Designing a minibinder against a Massilia PilZ domain

A phenylalanine on a β-strand, within reach of two of the binder's helices, was the most distinctive residue of the site on this PilZ domain-containing protein from Massilia. The binder was a helical miniprotein of 86 residues. Nothing here was measured in the laboratory: all structures and effects on binding are computational predictions.

Target sequence: MTVEQRNSLRRVIKTKALLALDGRGTDSGRTTDVGMDGLGINFPDPVDAGRPGYVRFTVLMEGQPSVVTARVKTQYCIFSQGEFKVGLQFMDLDQSASVVISRYLR

Starting binder sequence: SLTDILLELVKELVRLMKKHGIPYSRYERLFKAAIKRASEKAKKELLEEFKKQKEKLEATDDSEEAKKLMDEFGERIHNEYWQKPQ

That phenylalanine was the target's F79. It shared a strand with C77, I78 and S80, after which the chain turned through Q81 and G82 and continued as a strand with E83 and F84. Alongside ran a target loop comprising P44, D45, P46, V47 and D48.

The starting binder presented R26, Y27, R29, L30, A33 and R37 from helix 2, and D71, E75, H78, W82 and Q83 from helix 4. Each mutant was made from the best design so far, the incumbent, and compared with it. All mutations were in the binder.

Mutant 1. H78R had a strongly negative predicted effect. The binder's H78, on helix 4, had rested against the target's C77, I78, F79 and F84, whereas the arginine mutant could not be placed on the target with confidence. A long, charged side chain was probably a poor match for so nonpolar a patch. The starting design remained the incumbent.

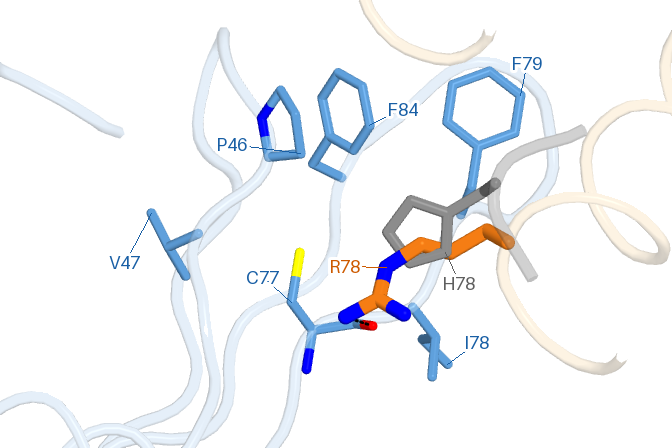
H78R near the target's C77, I78, F79 and F84, with the old side chain in gray, the new one in orange and target residues in blue. Here and below, any dashes link polar atoms that lie close in one sampled model; the text counts only contacts that most of the models share.

Mutant 2. For Y27Q+R29L+L30I+R37E, all on helix 2, the predicted effect was also strongly negative, and no reliable complex emerged. Y27 had lain against the target's F79 and hydrogen-bonded to the G82 backbone, while L30 had touched F79 and F84. R29 and R37 had formed salt bridges with the target's D45 and D48. Leucine cannot form such a bridge and glutamate would be expected to repel D48, but no single mutation could be blamed.

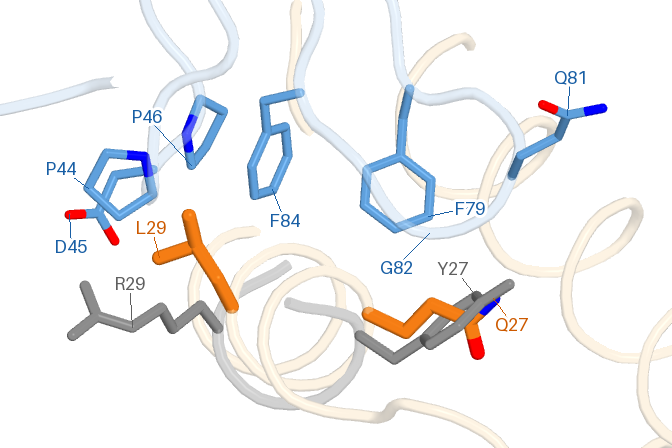
R29L and Y27Q, laid onto the incumbent's pose, near the target's P44, D45, F79 and G82.

Mutant 3. R26F+R29K+L30P+D71E gave a large negative predicted effect. The binder's R26 had stretched across the target's P44, F79, G82 and F84 and paired with E83, and D71 had hydrogen-bonded to the backbone of the target's Q81. The mutant's pose was too uncertain to read. Lysine kept the charge at position 29, but phenylalanine removed it at 26, and proline at 30 could have distorted helix 2. Their separate effects were unresolved.

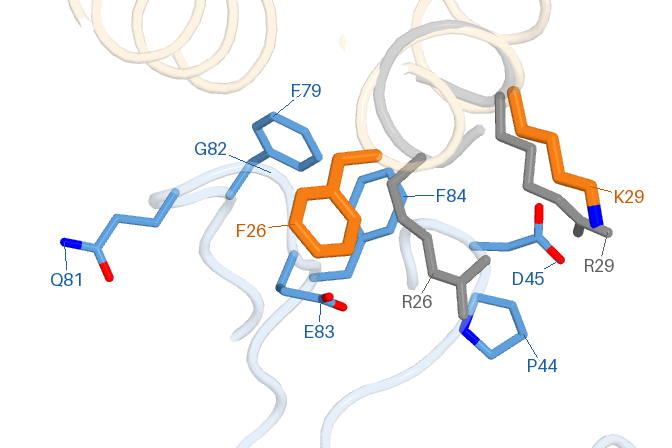
R26F and R29K, superimposed on the incumbent's pose, with the target's P44, D45, F79, E83 and F84.

Mutant 4. With H78L the predicted effect was positive, and this mutant became the incumbent. Leucine kept the histidine's contacts with the target's C77, I78 and F79, though not with F84, and the binder's E75 stopped touching the target's S80. The gain therefore did not seem to come from touching more of the target. More likely, leucine covered the nonpolar patch without burying polar atoms, and it is also a better helix former than histidine.

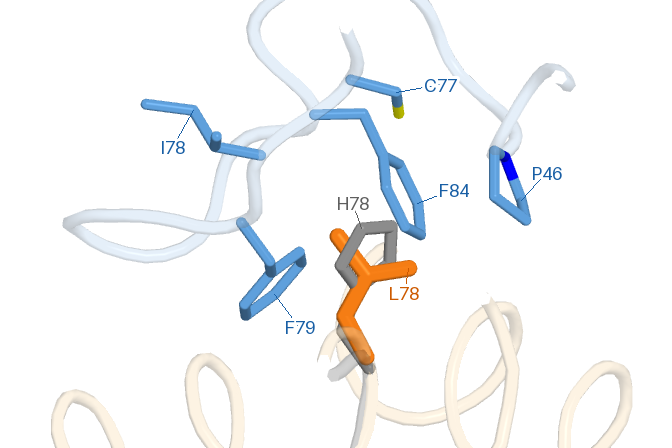
H78L beside the target's C77, I78, F79 and F84.

Mutant 5. R37Q was strongly negative in its predicted effect. The arginine on helix 2 had formed a salt bridge with the target's D48, and the shorter, neutral glutamine found no lasting partner. A new hydrogen bond from the binder's R29 to the backbone of the target's P44 did not make up the loss. This suggested that the charge pair mattered, although it was the only contact R37 made.

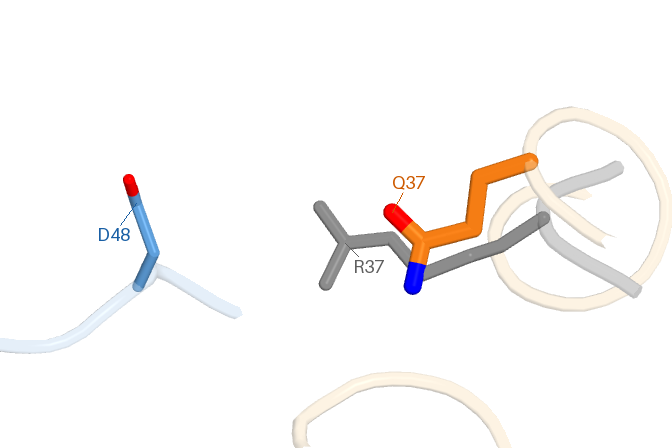
R37Q and the target's D48.

Mutant 6. L30H produced a strongly negative predicted effect. The leucine had sat against the target's F79 and F84, and with histidine there the model no longer settled on a dependable binding mode. Histidine can stack with aromatic rings, but its flat shape and polar nitrogens probably suited this spot less well than an aliphatic side chain did.

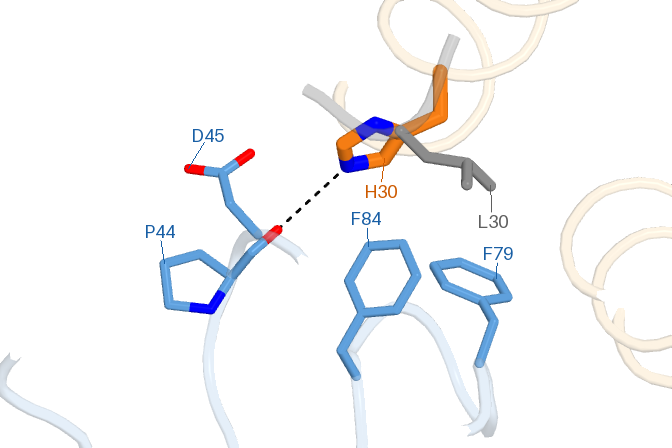
L30H next to the target's F79 and F84.

Mutant 7. The predicted effect of A34V was positive, and it joined H78L in the incumbent. Neither alanine nor valine at this helix 2 position made steady contact with the target. The change appeared on helix 4, where the binder's W82 gave up a contact with the target's D48, made in the previous incumbent, and gained a hydrogen bond to the backbone of V47. The larger valine may have adjusted the binder's internal packing and so repositioned the tryptophan, though that link was only an inference.

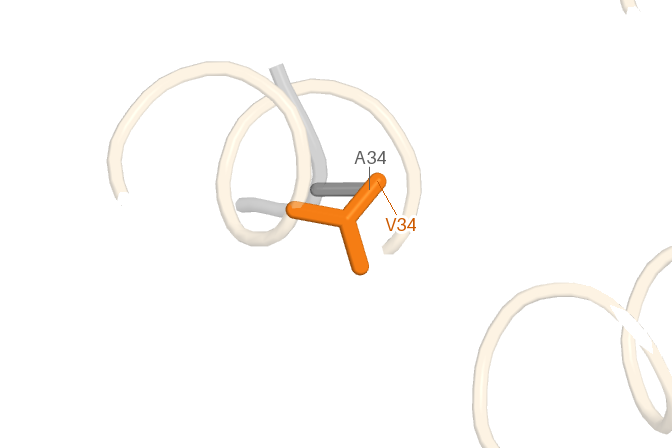
A34V on the binder, with no target residue near enough to be drawn.

Mutant 8. Y27W+R29H+L78F+W82I had a large negative predicted effect. W27 still touched the target's F79 and G82, and F78 kept the leucine's contacts while also reaching F84. H29 touched F84 too, and replaced the salt bridge with hydrogen bonds to the target's D45 and P44 backbone. However, I82 only grazed the target's P46, where tryptophan had covered P46 and V47 and bonded to the backbone, and the binder's D71 came away from Q81. These losses may have outweighed the additions, but the cost could not be assigned to one mutation.

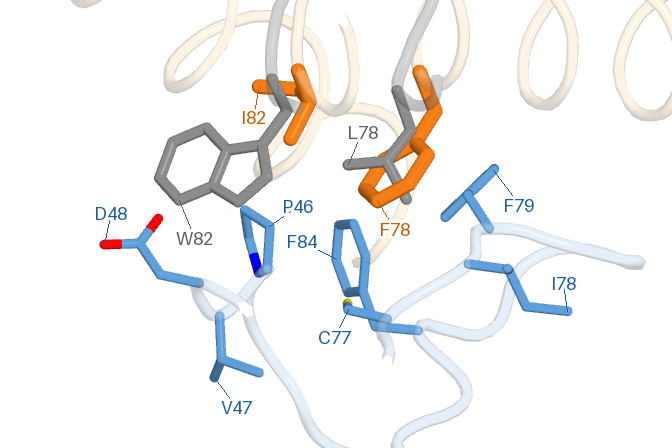
L78F and W82I among the target's P46, V47, C77, I78, F79 and F84.

Mutant 9. D71E on its own was strongly negative in the predictions. Glutamate still touched the target's Q81, but the hydrogen bond that aspartate had made to its backbone was gone. Since the charge was unchanged, the likely cause was geometric: the extra methylene may have carried the carboxylate past its partner on the turn.

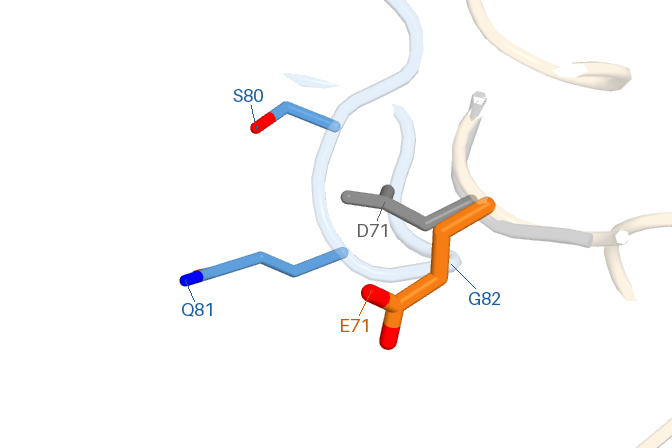
D71E at the target's S80, Q81 and G82.

Mutant 10. Combining R26M+Y27V+D71E+Q83A gave a strongly negative predicted effect and no trustworthy pose. Methionine could not replace the salt bridge from R26 to the target's E83, and valine offered much less surface than tyrosine to F79 and G82. Alanine removed the side chain of the binder's Q83, which had hydrogen-bonded to the backbone of the target's C77. Because D71E had already been costly alone, the result said little about the other mutations.

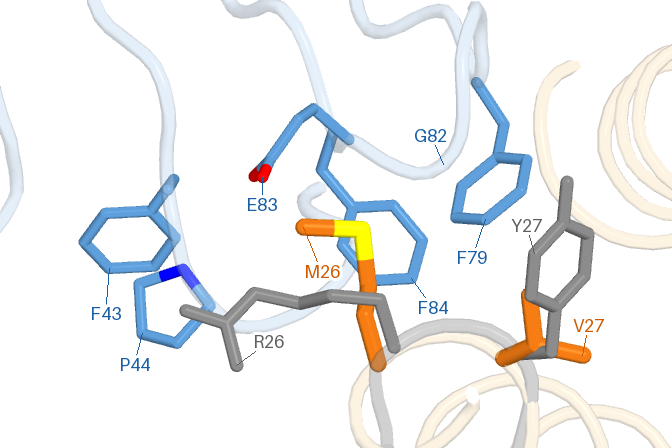
R26M and Y27V, placed on the incumbent's pose, near the target's P44, F79, G82, E83 and F84.

Mutant 11. For R26W the predicted effect was large and negative, with the binder's placement left in doubt. Arginine had apparently done two jobs, lying along the target's P44, F79, G82 and F84 and presenting a charge to E83. Tryptophan offered plenty of nonpolar surface, but it had no charge and its rigid rings may not have fitted the same space.

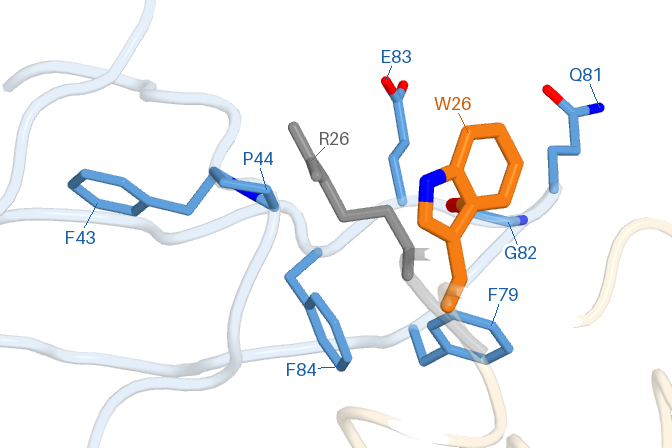
R26W surrounded by the target's P44, F79, G82, E83 and F84.

Mutant 12. R26I+Y27F+R37Y+L78M carried a strongly negative predicted effect. I26 kept the target's F79, G82 and F84 but lost P44 and the E83 salt bridge. F27 touched only F79, Y37 had no persistent contact to replace the bridge to D48, and M78 added F84 to the leucine's contacts. The binder's E75 and W82 picked up the target's F79 and D48, respectively, while D71 left Q81 and Q83 lost its bond to C77. Overall, polar links had been traded for packing, which plausibly explained the decline without singling out any mutation.

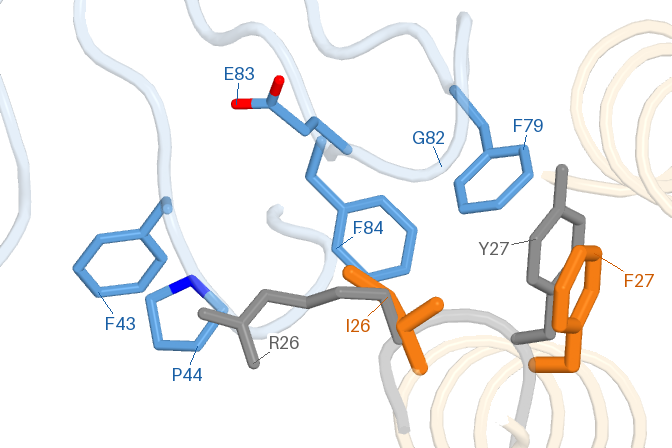
R26I and Y27F facing the target's P44, F79, G82, E83 and F84.

Mutant 13. Y27M had a strongly negative predicted effect. The tyrosine had lain against the target's F79 and G82, and the methionine mutant yielded no convincing complex. Glycine leaves the backbone exposed for a flat ring to rest on, and a flexible chain may have been a poor substitute. The ring-bearing alternatives, tryptophan and phenylalanine, had appeared only in combinations, so their own merits stayed unknown.

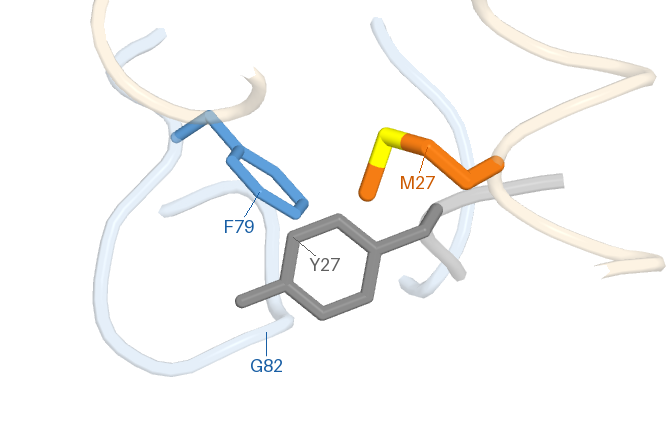
Y27M by the target's F79 and G82.

Mutant 14. The predicted effect of R29G was strongly negative, and the model could not position the binder reliably. The arginine had both leaned on the target's D45 and formed a salt bridge with it. Glycine removed the entire side chain and also tends to destabilize helices, so either change could have been responsible.

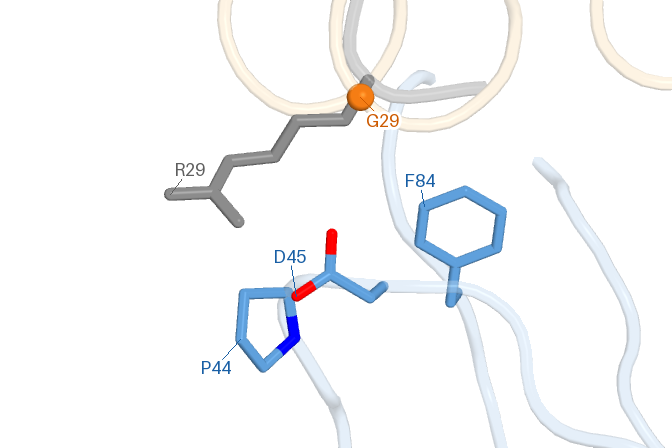
R29G near the target's P44, D45 and F84.

Mutant 15. With D71N came another large negative predicted effect. Asparagine is nearly the same size as aspartate, yet it kept neither the backbone hydrogen bond nor any steady contact with the target's Q81. A neutral amide is a weaker acceptor than a carboxylate. Taken with D71E, this suggested that the position needed both the short reach and the charge of aspartate.

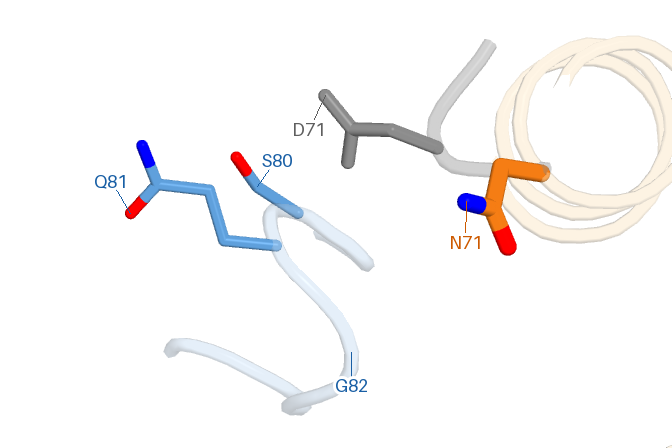
D71N opposite the target's S80, Q81 and G82.

Mutant 16. E75N was strongly negative in predicted effect, leaving no well-defined pose. In this incumbent, the glutamate on helix 4 had touched the target's S80 and hydrogen-bonded to it. Asparagine is shorter, uncharged and less comfortable in a helix, any of which might have mattered. The S80 contact came and went between incumbents, however, so its loss alone did not readily explain so large an effect.

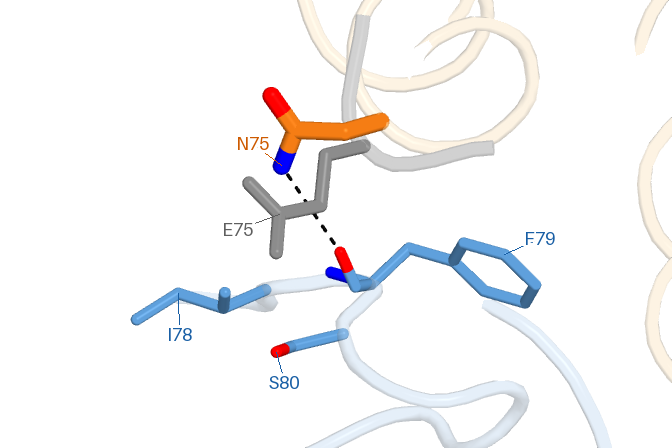
E75N alongside the target's I78, F79 and S80.

Mutant 17. R29Y gave a strongly negative predicted effect. Tyrosine touched the target's D45, P46 and F84 but could not form the salt bridge to D45. The binder's R26 also lost its bridge to the target's E83, and A33 lifted off P46. The ring seems to have disturbed its neighbours, and since tyrosine is less disruptive to a helix than glycine, the result strengthened the case that the arginine side chain itself mattered.

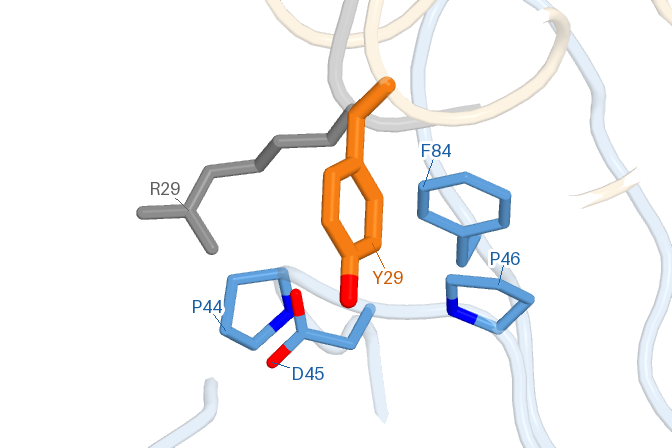
R29Y against the target's P44, D45, P46 and F84.

Mutant 18. For Y24S+E40P+E45K+Q83N the predicted effect was positive, and the whole set passed into the incumbent. Binder position 24 on helix 2 and positions 40 and 45 on helix 3 had no steady contact with the target before or after. N83 retained the glutamine's hydrogen bond to the backbone of the target's C77. The contacts thus did not explain the gain. A shorter amide might have held that bond with less freedom to move, or proline might have suited the start of helix 3, but neither was tested alone.

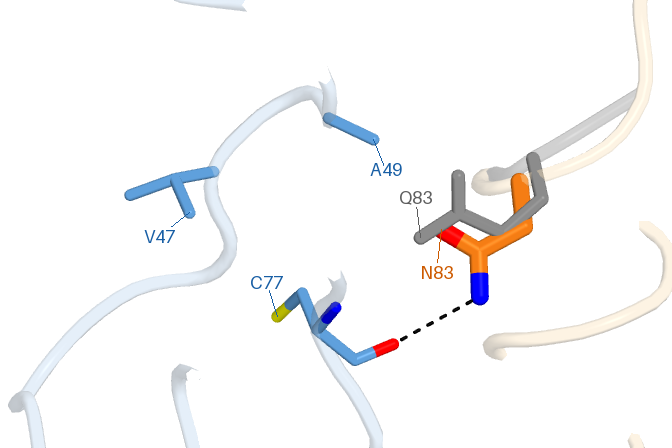
Q83N near the target's V47, A49 and C77.

Mutant 19. L78V had a negative predicted effect, milder than the earlier losses, and leucine was retained. Valine still touched the target's I78 and F79 but no longer reached C77. Being nonpolar was apparently not enough: the shorter, β-branched side chain covered less of the patch and is also less favorable in a helix.

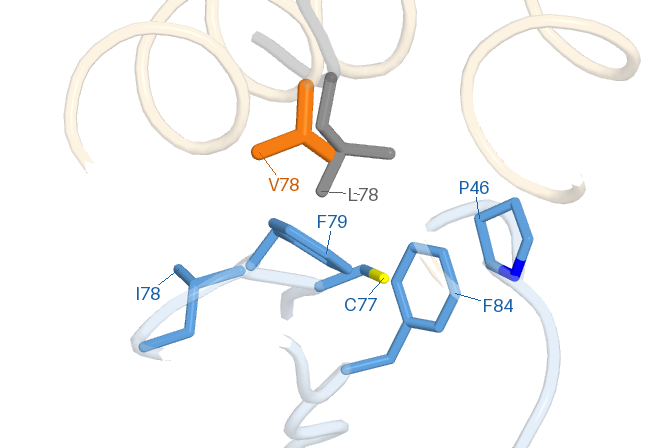
L78V with the target's C77, I78, F79 and F84.

The best design overall was mutant 18, which differed from the start by Y24S+A34V+E40P+E45K+H78L+Q83N. The cumulative predicted effect was strongly positive, and its interface was modelled with confidence.

Final binder sequence: SLTDILLELVKELVRLMKKHGIPSSRYERLFKAVIKRASPKAKKKLLEEFKKQKEKLEATDDSEEAKKLMDEFGERILNEYWNKPQ

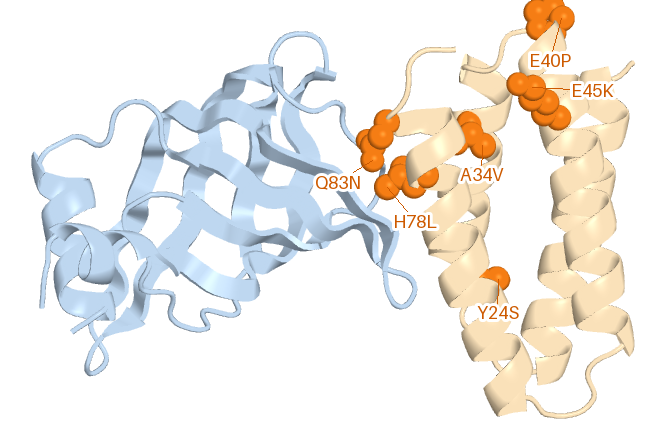
The final complex, with the target in pale blue, the binder in pale orange and the side chains that differ from the start as orange spheres.

For this target, the predictions favored a nonpolar center around F79, bordered by precise polar contacts. On the binder, that meant tyrosine at 27 against the target's F79 and G82, leucine at 30 against F79 and F84, and leucine at 78 across C77, I78 and F79. They favored arginines at binder positions 26, 29 and 37, paired with the target's E83, D45 and D48, and aspartate at 71 for the backbone of Q81. Glutamate was preferred to asparagine at 75, although it made no steady contact in the final model. The binder's A33 and W82 covered the target's P46, with W82 and N83 bonding to the backbones of V47 and C77, but none of those positions was varied alone. Behind the interface, valine was preferred to alanine at binder position 34.

The changes to avoid, by the same predictions, were trading the arginines for neutral or aromatic residues, putting histidine at 30 or methionine at 27, placing arginine or the shorter valine at 78, and making even conservative substitutions at 71. Added packing never made up for lost salt bridges and backbone hydrogen bonds in these models.